# Residue replacements in a minibinder against mouse thymic stromal lymphopoietin

The target is thymic stromal lymphopoietin from Mus musculus.

Target sequence: YNFSNCNFTSITKIYCNIIFHDLTGDLKGAKFEQIEDCESKPACLLKIEYYTLNPIPGCPSLPDKTFARRTREALNDHCPGYPETERNDGTQEMAQEVQNICLNQTSQILRLWYSFMQSPE

Starting binder sequence: MSEEKRRIAERRRRRFERLGELDEEREERYENSGEHADEESERATERQLELMAESAEDMVEELQ

Backbone model:
């Protein structure tokens, strides 16, 4: 999907007013480790979608978190032609949840959103 | 050259620089402890979250 067609103003408002607070509510005691960066709003949305919807070993619950659901909703509502993806229903029980891994991934996603907000369109 | 475009770019640069400074402060304190995150690392995280919250509030105001 080409994220260049999104309504970036609407998505930015949703991040600043809603998704930011969902993300930060989960980050008590977390360390911020910068691993990924992005240089444009479309490139940032590509990475945000990828890391939000593709769980890593140690954090299978990530796509089911409130911020992840609201990310999908923002893309569905404000990215024309964005394909509706099936939500994970939380049946990925083959990998154990490790809190530090989830917190680290959540902090990385927050950093991508911050870069999105600051990046040119 | 647009003065508004230049002001936006400068604000972006300053916020990225400040975020990087907080990252270095957190790493330095973590190295000095020689162990996992501690109270000092938590304070650095709190400062970063405050910076991001201020930036989010500024952005909403700019987009009105």
């Amino acid at each position: 999907y080409n994220f260049s067609n999104c309504n970036f103003t609407s998505i930015t408002k949703i991040y600043c007013n809603i998704i930011f607070h969902d993300l930060t509510g989960d980050l008590k005691g977390a360390k911020f480790e910068q691993i990924e960066d992005c240089e444009s709003k479309p490139a940032c949305l590509l990475k945000i979608e990828y890391y939000t919807l593709n769980p890593i070993p140690g954090c299978p619950s990530l796509p089911d978190k409130t911020f992840a659901r609201r990310t999908r909703e923002a893309l569905n509502d404000h990215c024309p032609g964005y394909p509706e993806t099936e939500r994970n229903d939380g049946t990925q029980e083959m990998a154990q949840e490790v809190q530090n891994i989830c917190l680290n991934q959540t902090s990385q996603i927050l950093r991508l959103w911050y870069s999105f907000m600051q990046s040119p369109e | 050259m647009s003065e508004e475009k230049r002001r936006i770019a400068e604000r972006r640069r300053r916020r990225f620089e400040r975020l990087g400074e907080l990252d270095e402060e957190r790493e330095e304190r973590y190295e000095n402890s020689g162990e996992h995150a501690d109270e000092e690392s938590e304070r650095a995280t709190e400062r970063q979250l405050e910076l991001m919250a201020e930036s989010a509030e500024d952005m909403v105001e700019e987009l009105q």

All structures and effects on binding described here are computed predictions, and none has been tested by experiment.

(1) The first variant combines E42L and A56S and ranks slightly lower than the starting design. Both replacements lie in the binder's second helix, where one exchanges a negative charge for a hydrophobic side chain and the other adds a small hydroxyl group. Neither design can be placed reliably on the target, so contacts cannot explain the difference. The starting design remains the parent sequence.

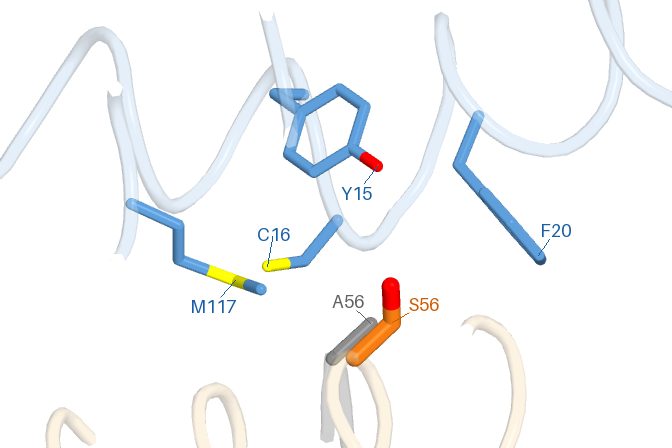
A56S beside target Tyr15, Cys16, Phe20 and Met117, with the old side chain in gray, the new one in orange and target residues in blue. Here and below, any dashes link polar atoms that lie close in one sampled model; the text goes by what most predictions agree on, which may be fewer bonds.

(2) With R15Y and M59V, the variant comes out behind in the prediction. An aromatic ring replaces a positive charge in the first helix, and a short, branched valine replaces a flexible methionine in the second. The binding geometry is again uncertain, and neither replacement is kept.

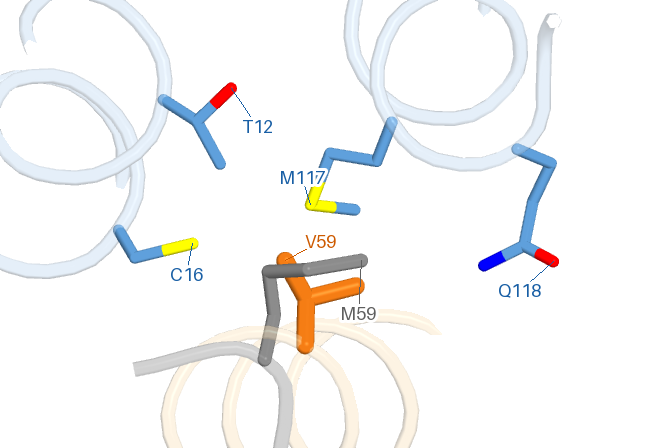
M59V with target Thr12, Cys16, Met117 and Gln118.

(3) R15D, Q48F and M52V together are predicted to be harmful. They reverse a charge in the first helix, while the second exchanges an amide for an aromatic ring and a long hydrophobic side chain for a shorter one. Without a dependable model of the complex, the cause stays open.

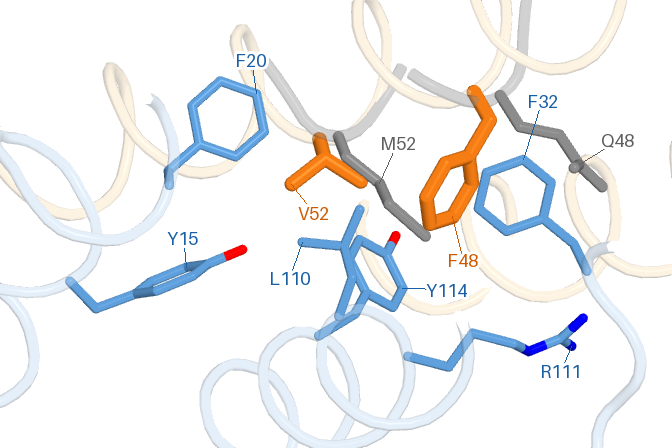
M52V and Q48F among target Tyr15, Phe20, Phe32, Leu110, Arg111 and Tyr114.

(4) The pair A53F and M59T is expected to reduce affinity. Within the second helix, the former adds considerable bulk and the latter introduces a shorter, more polar side chain. Their target partners cannot be assigned, and the parent sequence is unchanged.

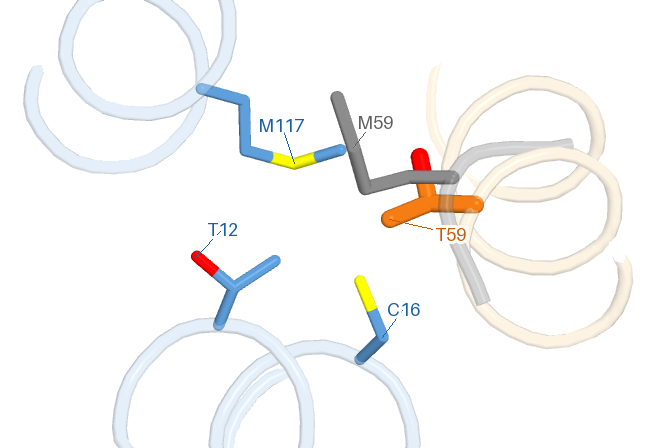
M59T near target Thr12, Cys16 and Met117.

(5) A variant carrying R12A, R15A and E42K ranks lower than the parent sequence. The first helix loses two arginines, and a charge in the second turns from negative to positive. Alanine generally suits a helix, but this combination yields no well-defined complex.

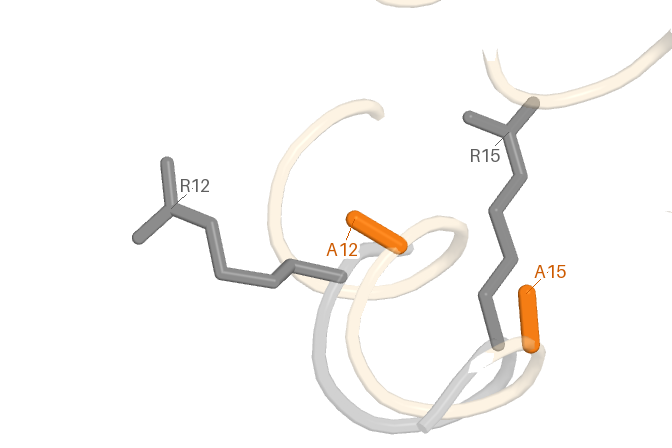
R12A and R15A, with the old binder superimposed on the new pose and no target residue close enough to draw.

(6) Introducing L49D and A56V gives a variant that is predicted to bind more weakly. Aspartate and valine both favor helices less than the residues they replace, so a less stable second helix is one possible reason. No trustworthy contacts are available to explain the result.

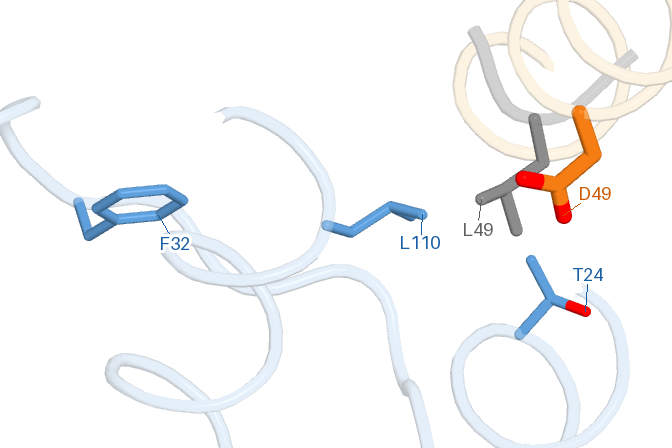
L49D with target Thr24, Phe32 and Leu110.

(7) The combination of R12A, E42K and Q48N comes out behind the parent sequence in the prediction. It shares two replacements with variant 5, but retains binder Arg15 and shortens the amide at position 48. Keeping that arginine is not enough to settle the binder on the target.

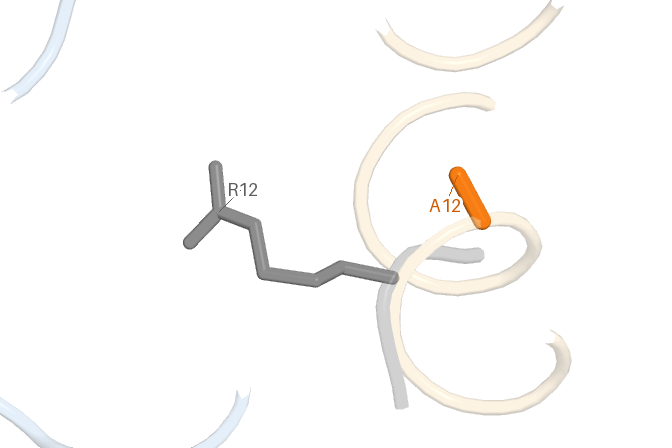
R12A, with the old binder overlaid on the new pose and no target residue near enough to show.

(8) M52W with M59L is predicted to be harmful. Two methionines in the second helix give way to a bulky indole and a branched leucine, preserving hydrophobic character while altering shape. The binder's placement is too uncertain to show how either fits.

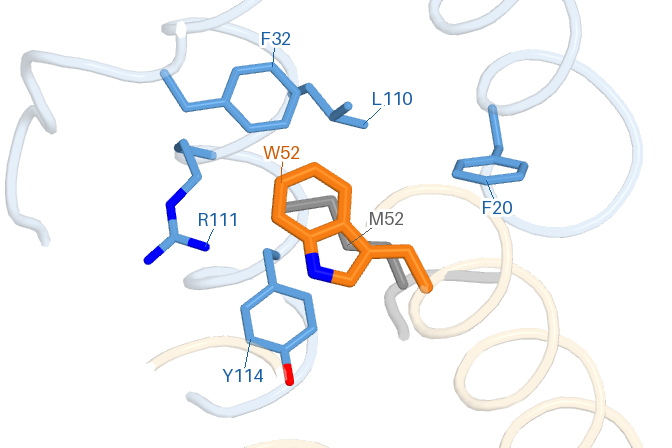
M52W among target Phe20, Phe32, Leu110, Arg111 and Tyr114.

(9) The variant with R12S and T45E ranks lower. It removes a positive charge from the first helix and adds a negative one to the second, again without a reliable interface to interpret. The parent sequence is still the starting design.

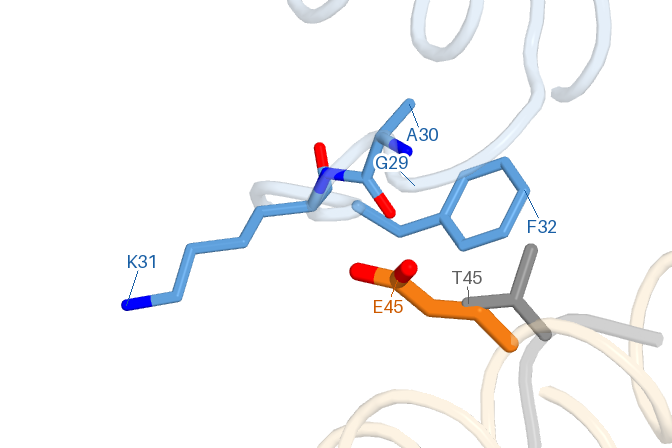
T45E beside target Gly29, Ala30, Lys31 and Phe32.

(10) E3P and L19V, both in the first helix, are expected to enhance affinity greatly. The binder now takes up a defined position, with its Val19 resting against target Tyr114, a reasonable pairing of a compact hydrophobic side chain with an aromatic ring. Binder Pro3 has no consistent target partner, and any contribution may be indirect, since proline is often well accommodated at the start of a helix. The two effects cannot be separated. Both replacements are carried forward in the new parent sequence.

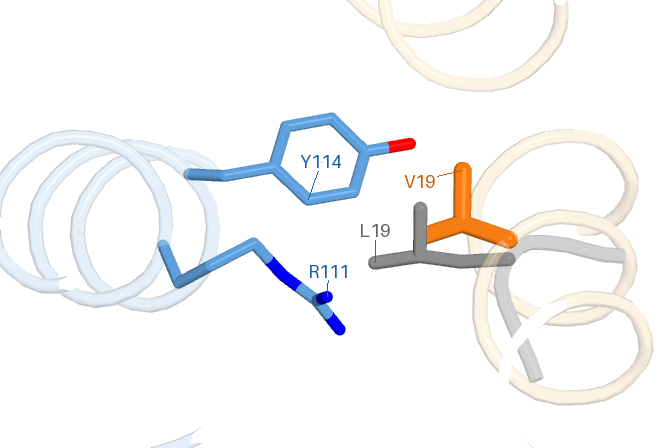
L19V with target Arg111 and Tyr114.

(11) Adding E42K and V60A puts the variant far behind in the prediction. Binder Lys42 lies against target Gly29, which the glutamate only grazes. In contrast, binder Val60 sits against target Cys16 in the parent sequence, whereas the smaller alanine scarcely reaches Cys16 and Asn17. Binder Arg12 also loses contact with target Gln118. Lost packing may outweigh the gains elsewhere, which include a hydrogen bond from binder Arg26 to the backbone of target Phe32. The variant is discarded.

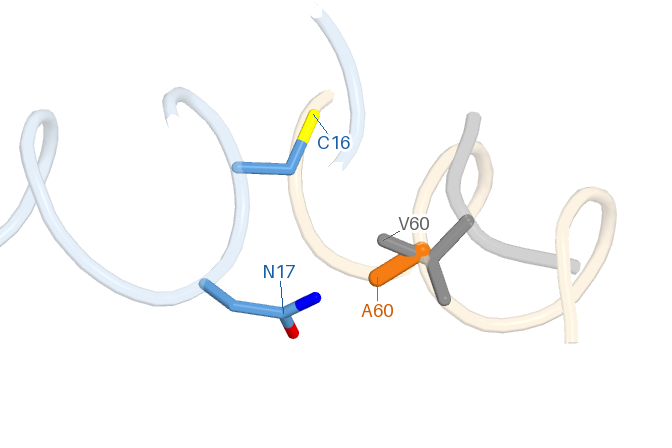
V60A near target Cys16 and Asn17.

(12) Y30E together with E42L is predicted to be harmful, though with some doubt. The ring of binder Tyr30 lies against target Lys31, and glutamate in its place makes no persistent contact. Binder Leu42 picks up contact with that lysine instead. Binder Arg26 gains a hydrogen bond to target Phe32, but those from the binder's Phe16 backbone to target Tyr114 and from binder Thr45 to the target's Ala30 backbone disappear. These losses may account for the probable decline, and the parent sequence stands.

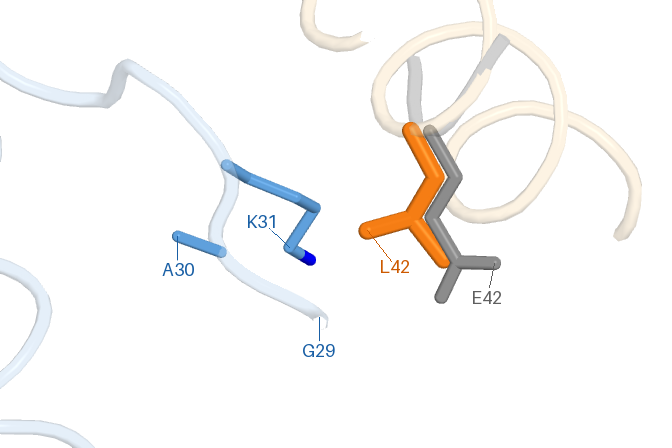
E42L beside target Gly29, Ala30 and Lys31.

(13) With R12V and A56L, the variant ranks far lower. In the parent sequence, binder Arg12 contacts target Gln118 and binder Ala56 contacts target Cys16. After the replacements, the binder no longer has a reliable position at all. Valine may lack the reach of arginine, or leucine may be too large for the space that alanine occupies, but the paired change cannot distinguish these explanations.

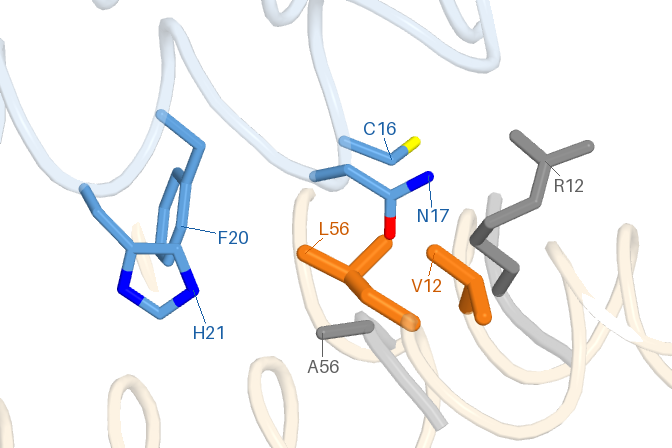
A56L and R12V, with the old binder superimposed on the new pose, alongside target Cys16, Asn17, Phe20 and His21.

(14) The Q48N and E50R variant is predicted to bind much more weakly. Binder Asn48 touches target Phe32 as the glutamine does, and position 50 has no regular partner before or after. The binder as a whole moves, however. Its Arg12 leaves target Gln118 for salt bridges with target Asp37 and Glu39, and its Phe16 loses both packing and a backbone hydrogen bond with target Tyr114. The new charge pairs appear to be a poor substitute for the original fit along the target helix.

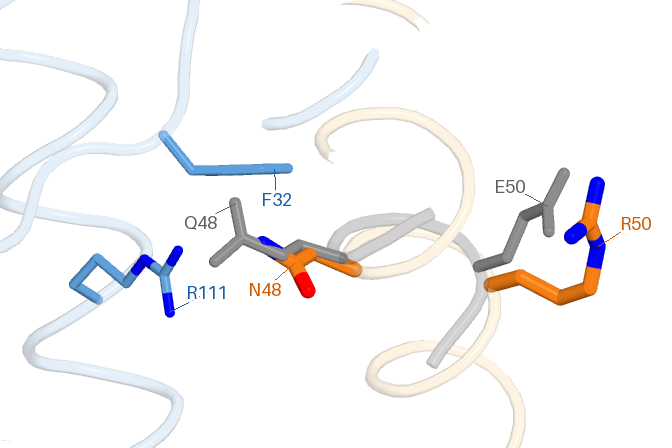
Q48N and E50R with target Phe32 and Arg111.

(15) Pairing Q48N with E57R is expected to reduce affinity sharply. In the parent sequence, binder Gln48 meets target Phe32 while binder Glu57 has no lasting contact, and in the variant the whole arrangement becomes uncertain. Every variant containing Q48N falls behind, which suggests that the longer amide is preferable. Each also carries an acidic-to-basic replacement, however, so charge is a competing explanation. Variant 10 remains the parent sequence.

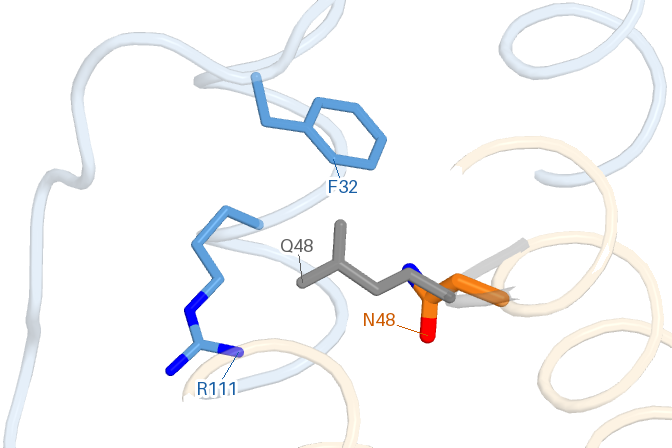
Q48N near target Phe32 and Arg111.

(16) R15N and E42L come out ahead in the prediction. Binder position 15 only brushes target Tyr114, whether it holds arginine or asparagine. Binder Leu42 fits against target Gly29 and Lys31, where glutamate makes just a marginal contact with Gly29, plausibly because leucine suits the nonpolar stretch of the lysine side chain. Binder Arg12 also gains a backbone hydrogen bond to target Gln118, and binder Arg26 settles against target Phe32. Since E42L also occurs in variants 1 and 12, any benefit seems to depend on the surrounding sequence. Both replacements enter the parent sequence.

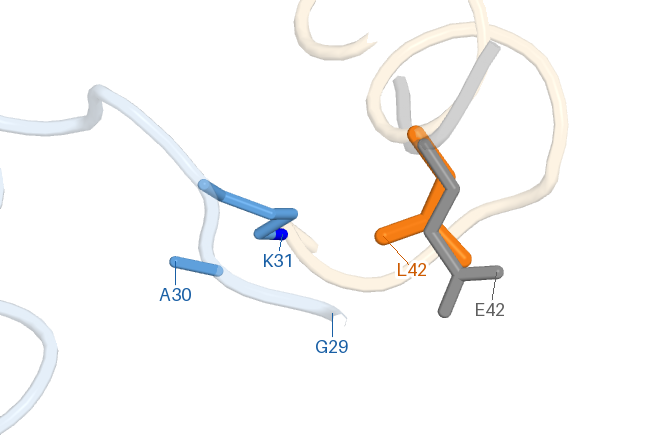
E42L with target Gly29, Ala30 and Lys31.

(17) The aromatic replacements R26F and H36W are predicted to be harmful. Binder Arg26 lies against target Phe32 and donates a hydrogen bond to its backbone, which a phenylalanine side chain cannot do. Phe26 contacts target Lys31 instead, and binder Trp36 reaches target Ala30 and Lys31 from a previously unengaged position. Meanwhile, the backbone hydrogen bonds from binder Arg12 and Phe16 to target Gln118 and Tyr114, respectively, are lost. Extra bulk at the target loop may disturb the seating of the first helix. Neither replacement is kept.

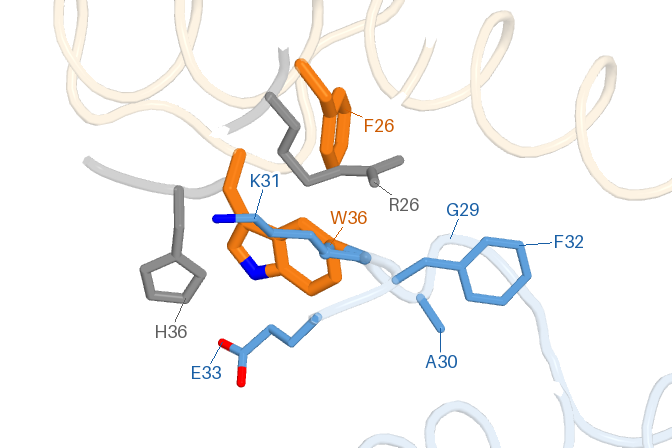
H36W and R26F beside target Gly29, Ala30, Lys31, Phe32 and Glu33.

(18) A variant with R29F, A44L and A56S is predicted to bind more tightly than the parent sequence. Binder positions 29 and 44 have no consistent target contact in either design, and binder Ser56 preserves the contact that alanine makes with target Cys16. The backbone hydrogen bond from binder Arg12 to target Gln118 is lost. The contacts therefore do not explain the gain, and no single replacement can be credited. All three are retained.

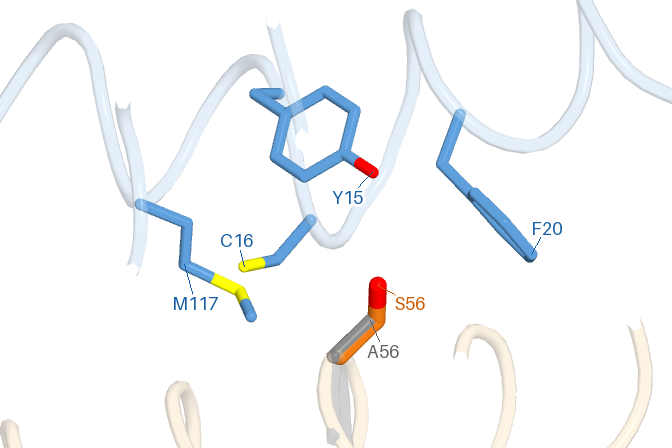
A56S among target Tyr15, Cys16, Phe20 and Met117.

Variant 18 is the best design overall, carrying E3P, R15N, L19V, R29F, E42L, A44L and A56S. It ranks far higher than the starting design, and its interface is modeled with confidence.

Final binder sequence: MSPEKRRIAERRRRNFERVGELDEEREEFYENSGEHADEESLRLTERQLELMAESSEDMVEELQ

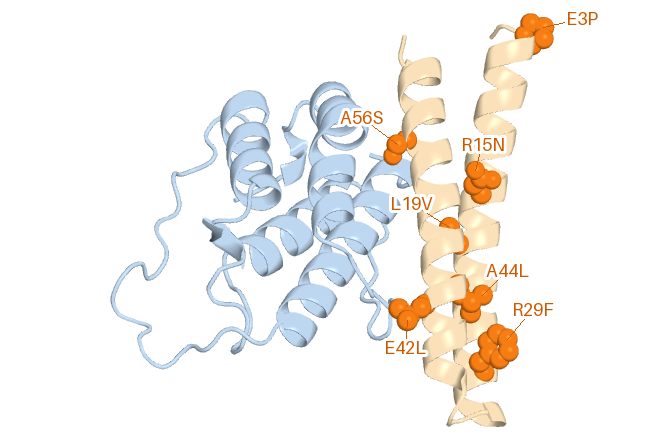
The whole final complex, with the target in pale blue, the binder in pale orange and side chains that differ from the start as orange spheres.

The predictions favor a binder whose two helices cover a largely hydrophobic helical surface of the target and the loop from Gly29 to Glu33. On the first helix, an aromatic Phe16 and a compact Val19 meet target Tyr114. Long or charged side chains complete this side: binder Arg12 hydrogen-bonds to target Gln118, and binder Asp23 forms a salt bridge with target Arg111.

At the loop, the favored arrangement mixes nonpolar contact with polar bonds. Target Lys31 receives both the hydrophobic Leu42 and the acidic Asp38 of the binder. The hydroxyl-bearing binder residues Thr45 and Tyr30 hydrogen-bond to the target's Ala30 backbone and Glu33, respectively, while binder Arg26, Gln48 and Leu49 gather around target Phe32. Farther along the second helix, flexible Met52 spans target Phe20, Phe32, Leu110, Arg111 and Tyr114. The binder's small Ala53 and Ser56 face target Phe20 and Cys16, and its hydrophobic Met59 and Leu63 cover the area around target Thr12.

Because every variant combines replacements, the cautions are inferences. The predictions favor keeping binder Arg12, Gln48, Met52, Met59 and Val60, with alanine or serine at position 56. They argue against larger hydrophobic residues at that position, added aromatic bulk at binder positions 26 and 36 together, and basic residues in place of the second helix's glutamates at positions 42, 50 and 57.